Student: The target is the CheB-type methylesterase domain of protein-glutamate methylesterase/protein-glutamine glutaminase 1 from Rhizobium johnstonii.

Target sequence: FRVGRKIVAIGSSTGGVEALIAVLQKFPANCPPTVITQHMPPTFTKSFAERLNRLCAPVVQEATDGARLEIGKIYLAPGGERHLQVSGASAPCCRLIDRAPVNGHRPSVDVLFDSVAELAGRNAVGVILTGMGRDGAAGLLKMRHAGARTLGQNEKTCVVYGMPRVAHELGAVEQQLPLSAIGEEILKMTAAR

Starting minibinder: MFSKEELDELIEELKRKYPGFNDSDVEYLKRMSKDVENPEDFKALKKEYLLQIKLFGDDDDDD

Predicted structure:
């Protein structure tokens, strides 16, 4: 099994702390490079990354500007006044950009997903989990149109079926799954050609 | 939905439980509240923020 040909991008909001734990606990230490934007108070993103790092086999850290995307590493968008993107076609890395809120959010899931669609095309898996509002739905559609595989959390397991509902209604979600199945399916999709 | 008073009460509760919940966190909560479409959304938002304070506040360190 070869991992590292694809980038995983995950967006979440209300209910996302527990949802992300459930997904990422399935990941092996050599997981695909993974980038995450979770809507949460800015003071908590560092502590959340540290908690995920303790609970999960991969290394989990807050993204820093210029950090290279590596197998076995998961990058959480830091709190504050910047969006997380990926860039660097030959040497993919995190970028933190200081721009206005998108969909009322900074960091925005759409900003992350748009950048992954541009950078990785079909070599990506996009995942939208529980949360209020619509942030991430349009970006996930762009990922799907670029050839990426896409997943959404199903209504039954969401704390708030907002973001995945809007994504589903737009046609952005290839497959809806219960939360407990999402982590394994990500790994299957990243192994596929 | 929710009232301004309900939001203000939530903000005061969060600050009381975690004094490190600063103005940037309050502003973020106010932005999140704009996505609330029904009373159940507000209840979920409140529950989520109380959970996050419990998990990520200074519960591990006595300061």
């Amino acid at each position: 099994f070869r991992v590292g040909r694809k980038i995983v991008a995950i967006g979440s909001s209300t209910g996302g702390v527990e949802a992300l734990i459930a997904v990422l606990q399935k990941f092996p230490a050599n997981c695909p490079p993974t980038v995450i934007t979770q809507h949460m108070p800015p003071t908590f993103t560092k502590s959340f990354a540290e908690r995920l790092n303790r609970l999960c086999a991969p290394v989990v850290q807050e993204a820093t500007d210029g950090a290279r995307l590596e197998i076995g590493k998961i990058y959480l968008a830091p709190g504050g006044e910047r969006h997380l993107q990926v860039s660097g076609a030959s040497a993919p890395c995190c970028r933190l950009i200081d721009r206005a809120p998108v969909n009322g959010h900074r960091p925005s899931v759409d900003v992350l997903f748009d950048s992954v669609a541009e950078l990785a095309g079909r070599n990506a898996v996009g995942v939208i989990l529980t949360g209020m509002g619509r942030d991430g739905a349009a970006g996930l559609l762009k990922m799907r149109h670029a050839g990426a595989r896409t997943l959404g959390q199903n209504e039954k397991t969401c704390v708030v079926y907002g973001m995945p509902r809007v994504a589903h209604e737009l046609g952005a979600v290839e497959q809806q799954l219960p939360l407990s199945a999402i982590g394994e399916e990500i790994l299957k999709m990243t192994a596929a050609r | 939905m929710f009232s301004k008073e309900e939001l203000d009460e939530l903000i005061e509760e969060l600050k009381r439980k975690y004094p490190g919940f600063n103005d940037s966190d309050v502003e973020y909560l106010k932005r999140m509240s704009k996505d609330v479409e029904n009373p159940e959304d507000f209840k979920a938002l409140k529950k989520e923020y109380l959970l996050q304070i419990k998990l990520f506040g200074d519960d591990d360190d006595d300061d």

Tutor: All structures and binding changes here are computed predictions, not measurements.

Student: In the binder, loop residue Tyr18 rests on the target's Phe44, and helix 3's Glu48 meets its Thr14 and Gly15. Do tyrosine 18 to threonine and glutamate 48 to tyrosine leave affinity intact?

Tutor: No, predicted affinity drops sharply. Thr18 keeps Phe44 and Tyr48 reaches the target's Val159, but a hydrogen bond to Gly15's backbone disappears. The new ring may crowd this spot.

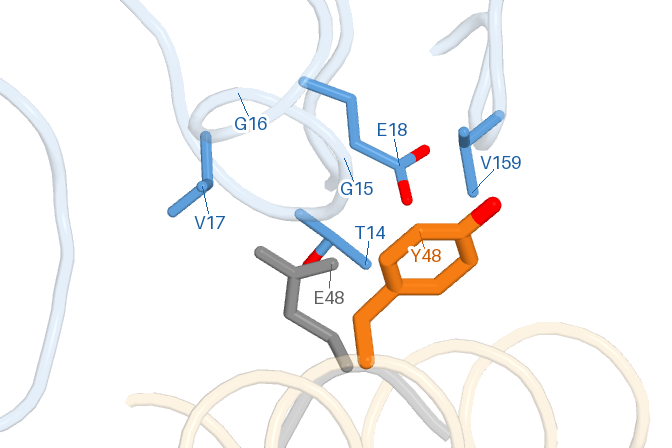
Glutamate 48 to tyrosine near Thr14, Gly15 and Val159, with the old side chain gray, the new orange and target residues blue. The close-ups each come from a single predicted structure, whose polar contacts are dashed; the text counts only contacts that most of the models share.

Student: Helix 2's Ser24 grazes the target's Pro42. Will serine 24 to phenylalanine, with tyrosine 18 to isoleucine, let the binder engage more strongly?

Tutor: No, far less strongly in the prediction. Phe24 finds the target's Glu81 and Ile18 keeps Phe44, but binder Phe21 again leaves the target's Pro41. Position 18 may need a ring.

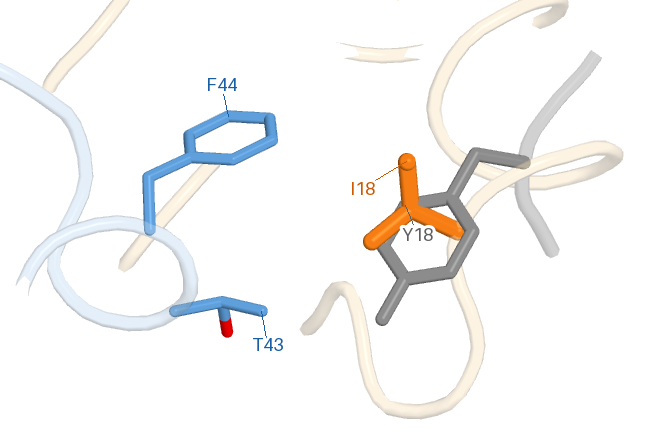
Tyrosine 18 to isoleucine beside target Thr43 and Phe44.

Student: Helix 2's Asp25 hydrogen-bonds to the target's Thr43, and loop residue Glu37 pairs with its Arg165. Would aspartate 25 to phenylalanine and glutamate 37 to alanine make the binder better?

Tutor: Probably not; it looks worse. Phe25 touches only the target's Pro41, and the salt bridge goes. A phenyl ring plausibly cannot replace the hydrogen bonds to Thr43's backbone and side chain.

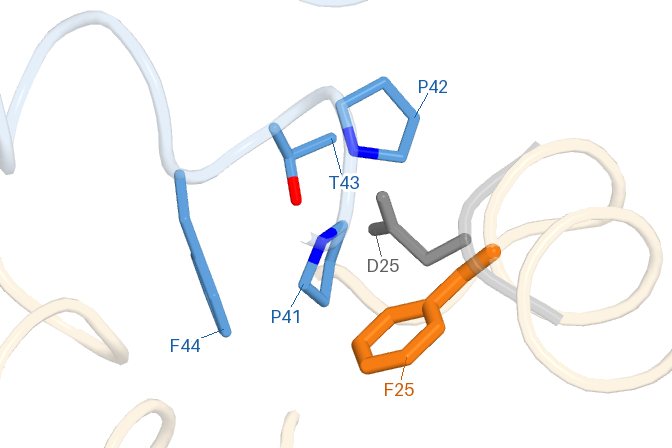
Aspartate 25 to phenylalanine near target Pro41 and Thr43.

Student: Helix 3's Ile53 lies against the target's Phe44. Is isoleucine 53 to valine, with glutamate 48 to serine, expected to enhance or reduce affinity?

Tutor: It is expected to enhance it, and this variant becomes the running best. Val53 keeps Phe44, while Ser48 only brushes the target's Thr14 and Gly15. Removing bulk and negative charge near the target's Glu18 may help, though neither replacement is isolated.

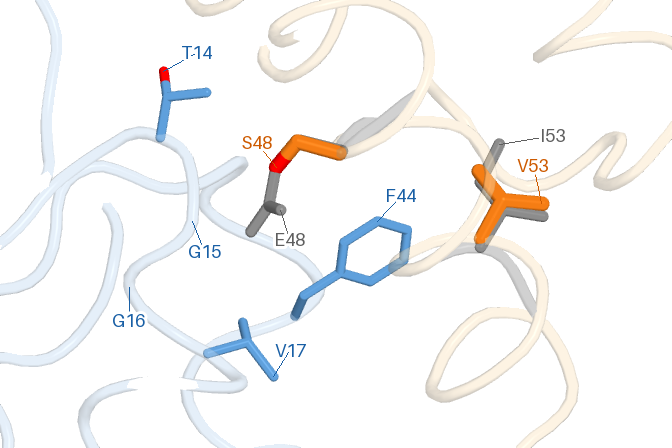
Glutamate 48 to serine and isoleucine 53 to valine, with target Thr14, Gly15 and Phe44.

Student: Loop residue Gly20 skims the target's Thr43, and helix 2's Arg31 its Gly104 and Arg106. With glycine 20 to serine and arginine 31 to tyrosine, would the complex be more or less stable?

Tutor: Much less stable, as modelled. Ser20 has no lasting contact and Tyr31 leans on Gly104, while binder Leu45 loses the target's Met132. The ring may disturb nearby packing.

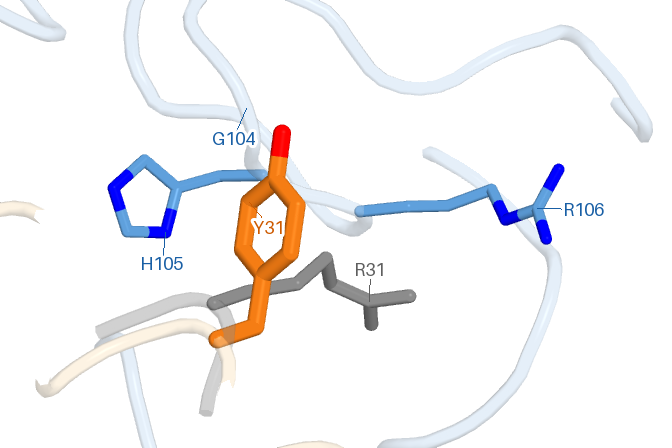
Arginine 31 to tyrosine by target Gly104, His105 and Arg106.

Student: Helix 2's Asp35 hydrogen-bonds to the target's His105 and touches its Met132 and Gly133; helix 3's Leu55 grazes its Val17 and Arg51. Would aspartate 35 to glutamate and leucine 55 to phenylalanine help or hurt?

Tutor: They are predicted to hurt. Phe55 nestles among the target's Val17, Ile21 and Phe48, but Glu35 keeps only His105, and the Arg165 salt bridge goes. Leaving Met132 may cost more than the ring gains.

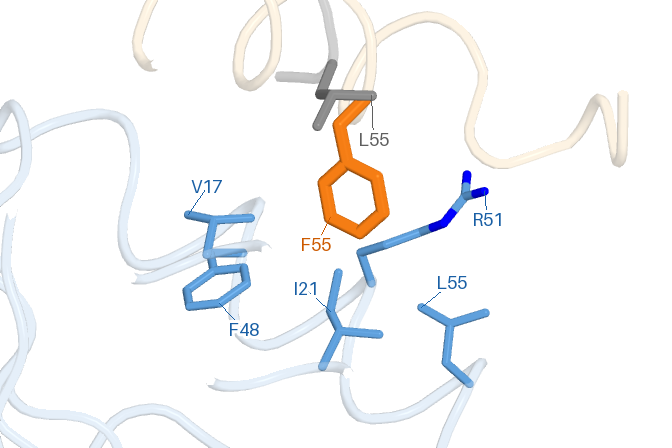
Leucine 55 to phenylalanine among target Val17, Ile21, Phe48 and Arg51.

Student: Helix 2's Met32 touches the target's His39, and helix 3's Phe56 fills a pocket including its Val17, Met40, Phe44 and Phe48. Do methionine 32 to proline and phenylalanine 56 to tyrosine preserve affinity?

Tutor: No, computed affinity falls steeply. Pro32 loses contact, and Tyr56 loses Val17 and Met40. Proline may distort the helix, or the hydroxyl may suit the greasy pocket poorly.

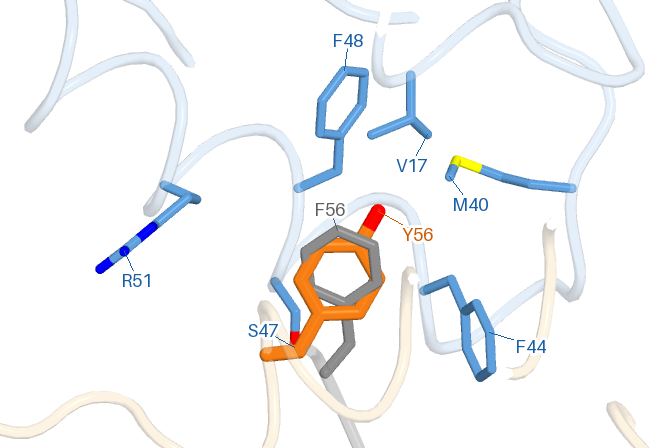
Phenylalanine 56 to tyrosine among target Val17, Met40, Phe44 and Phe48.

Student: Helix 3's Gly57 just reaches the target's Phe44. Will glycine 57 to tyrosine, with arginine 31 to tyrosine, strengthen engagement?

Tutor: No, it is predicted to be far weaker. The binder shifts: Tyr31 moves onto the target's His39, Met40 and Pro41, and Tyr57 hydrogen-bonds to its Arg51. Binder Tyr18 and Phe21 leave Phe44, so accommodating the rings apparently sacrifices existing packing.

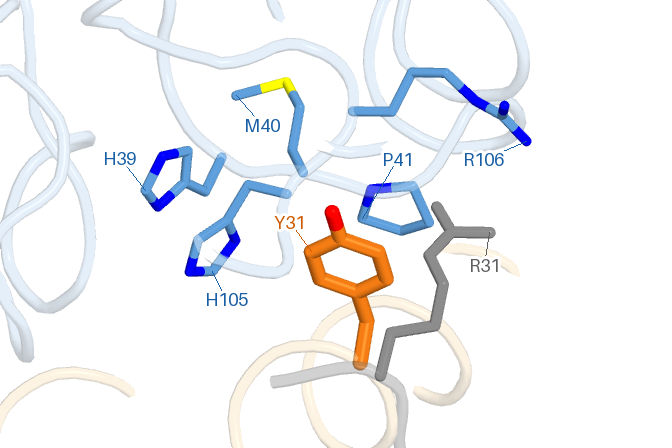
Arginine 31 to tyrosine near target His39, Met40 and Pro41, with the old binder overlaid on the new pose.

Student: Would tyrosine 18 to phenylalanine and glutamate 37 to arginine, at the contacts with the target's Phe44 and Arg165, improve the binder?

Tutor: Probably not; it looks unchanged. Phe18 keeps Phe44 and adds the target's Thr43, while Arg37 finds no partner. Both hydroxyl and salt bridge seem dispensable, which points to Asp25 in the earlier loss alongside Ala37.

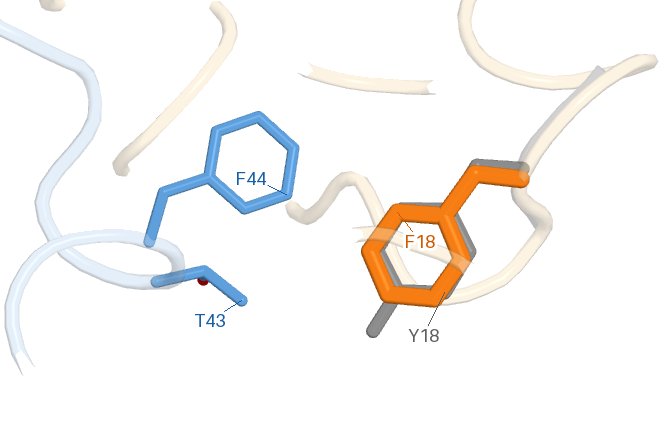
Tyrosine 18 to phenylalanine beside target Thr43 and Phe44.

Student: Arg31 and Ser48 touch the target only lightly. Are arginine 31 to glutamine and serine 48 to alanine expected to enhance or reduce affinity?

Tutor: Neither is the expectation. Gln31 brushes the target's Gly104, and Ala48 its Thr14 and Gly15. Position 48 seems to need smallness more than a hydroxyl.

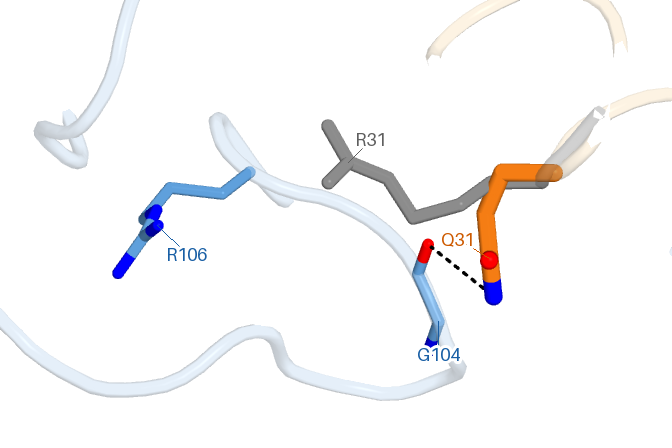
Arginine 31 to glutamine near target Gly104 and Arg106.

Student: Helix 2's Tyr28 lies along the target's His39 to Pro42, and tail residue Asp59 hydrogen-bonds to its Ser47. How stable would the complex be with tyrosine 28 to phenylalanine and aspartate 59 to tyrosine?

Tutor: About equally stable, by prediction. Phe28 covers the same stretch, and Tyr59 makes no steady contact. Neither the hydroxyl nor that hydrogen bond appears essential.

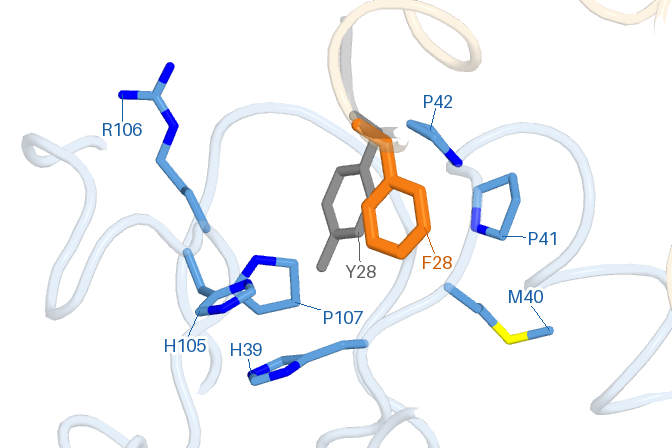
Tyrosine 28 to phenylalanine along target His39 to Pro42.

Student: At that same stretch and the target's His105, would tyrosine 28 to glutamine and aspartate 35 to leucine help or hurt?

Tutor: They are predicted to help, giving a new running best. Gln28 keeps the target's Met40 to Pro42. Leu35 gives up the His105 hydrogen bond but stays on Met132 and Gly133, and binder Met32 joins it on Met132. Hydrophobic cover probably suits that methionine, though either replacement could be responsible.

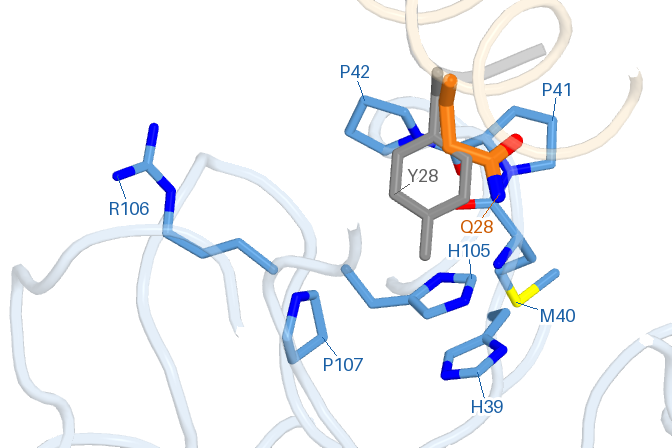
Tyrosine 28 to glutamine near target Met40, Pro41 and Pro42.

Student: From those positions by the target's Pro41 and Thr14, do glutamine 28 to tryptophan and serine 48 to arginine leave affinity intact?

Tutor: No, predicted affinity drops greatly. Trp28 hydrogen-bonds to the target's Met40 backbone and Arg48 pairs with its Glu18, but binder Leu51 loses Glu18 and Met32 loses Met132. As with Tyr48, bulk may displace the neighbours.

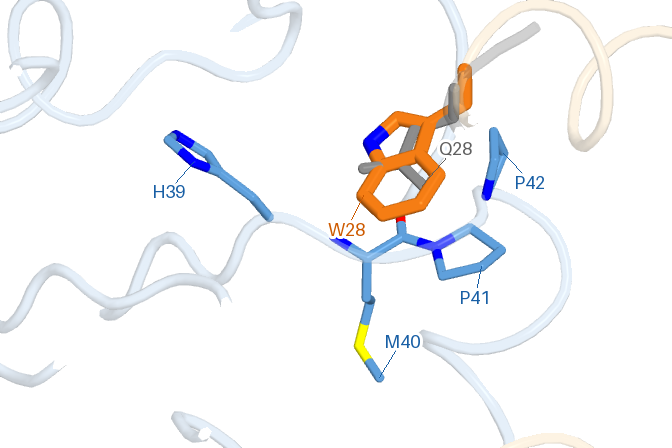
Glutamine 28 to tryptophan along target His39 to Pro42.

Student: Gly20 skims the target's Thr43, and Asp59 now has no steady partner. Will glycine 20 to arginine and aspartate 59 to glutamine tighten binding?

Tutor: No, modelled binding is about as strong. Arg20 just reaches Thr43, and Gln59 brushes the target's helix around Arg51. Both positions seem peripheral.

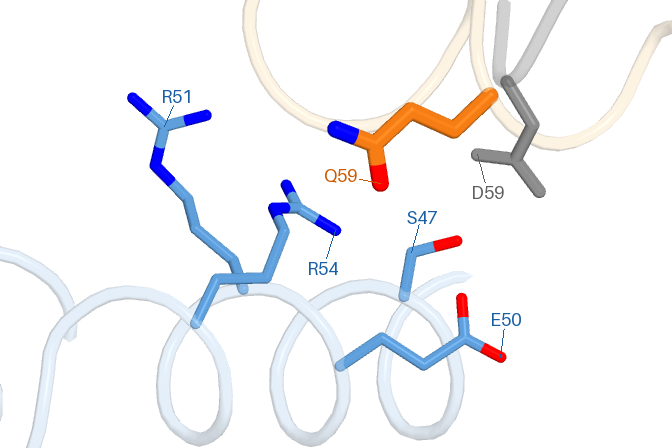
Aspartate 59 to glutamine near target Ser47, Glu50, Arg51 and Arg54.

Student: Asp25 still holds the target's Thr43, while tail residue Asp62 is free. Would aspartate 25 to tryptophan and aspartate 62 to tyrosine make the binder better?

Tutor: Probably not; it looks far worse. Tyr62 stays free, and Trp25 takes binder Phe21's contacts with the target's Pro41 and Phe44. Losing the Thr43 hydrogen bonds is again a likely cause.

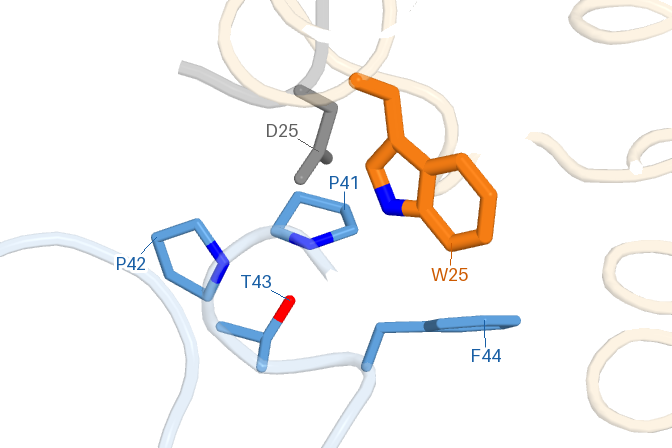
Aspartate 25 to tryptophan near target Pro41, Thr43 and Phe44.

Student: Phe56 still fills its pocket. Is phenylalanine 56 to alanine, with aspartate 62 to tyrosine, expected to enhance or reduce affinity?

Tutor: Neither, in the prediction. Ala56 retains only the target's Phe44, while Tyr62 reaches its Arg54 and binder Asp59 pairs with its Arg51. These may compensate, but the contacts don't fully explain the tolerance.

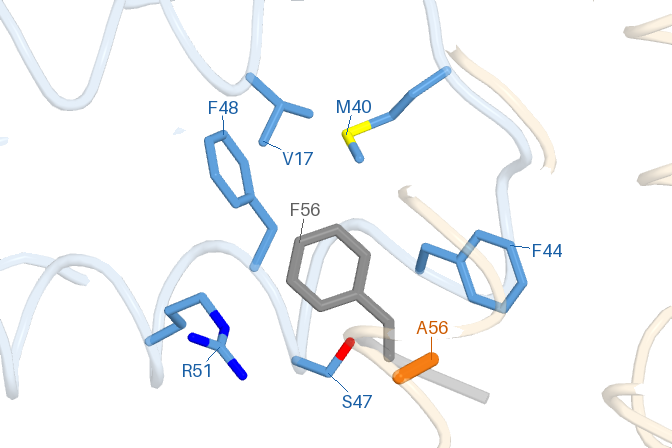
Phenylalanine 56 to alanine among target Val17, Met40, Phe44 and Phe48.

Student: Helix 3's Asp41 touches the target's Met132. With aspartate 41 to phenylalanine, and aspartate 25 to asparagine at the Thr43 contact, would the complex be more or less stable?

Tutor: Much less stable, as predicted. No reliable binding arrangement emerges, so contacts cannot explain it, and either replacement could be responsible.

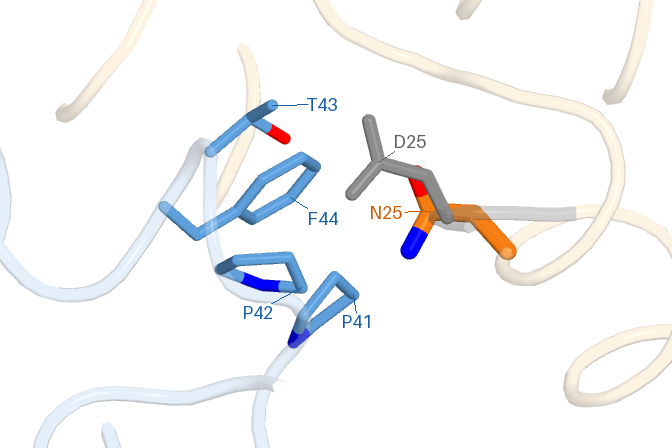
Aspartate 25 to asparagine near target Pro41 to Phe44.

Student: Which design is best overall?

Tutor: The one combining glutamate 48 to serine, isoleucine 53 to valine, tyrosine 28 to glutamine and aspartate 35 to leucine. It is predicted to bind better than the start, with a confidently modelled interface.

Final sequence: MFSKEELDELIEELKRKYPGFNDSDVEQLKRMSKLVENPEDFKALKKSYLLQVKLFGDDDDDD

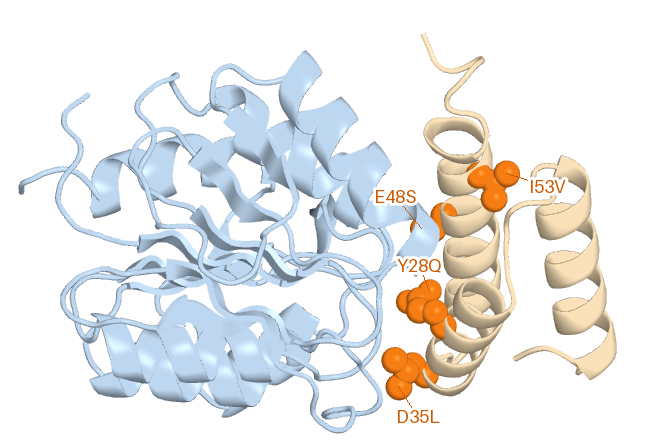
The final complex, with target pale blue, binder pale orange and changed side chains as orange spheres.

Student: What does this target want from a binder?

Tutor: The predictions favor Asp25 hydrogen-bonding to the target's Thr43, with aromatic residues at 18 and 21 and Val53 around its Phe44. They favor Gln28 along the target's Met40 to Pro42, hydrophobic Met32, Leu35 and Leu45 on its Met132, and serine or alanine at 48. Phe56 fills a pocket, though alanine is tolerated alongside Tyr62.

They argue against replacing Asp25, bulk at 48, tyrosine at 31 and probably proline within helix 2. Because replacements come in pairs, each preference is an inference, but extra contacts from large side chains repeatedly fail to improve predicted binding.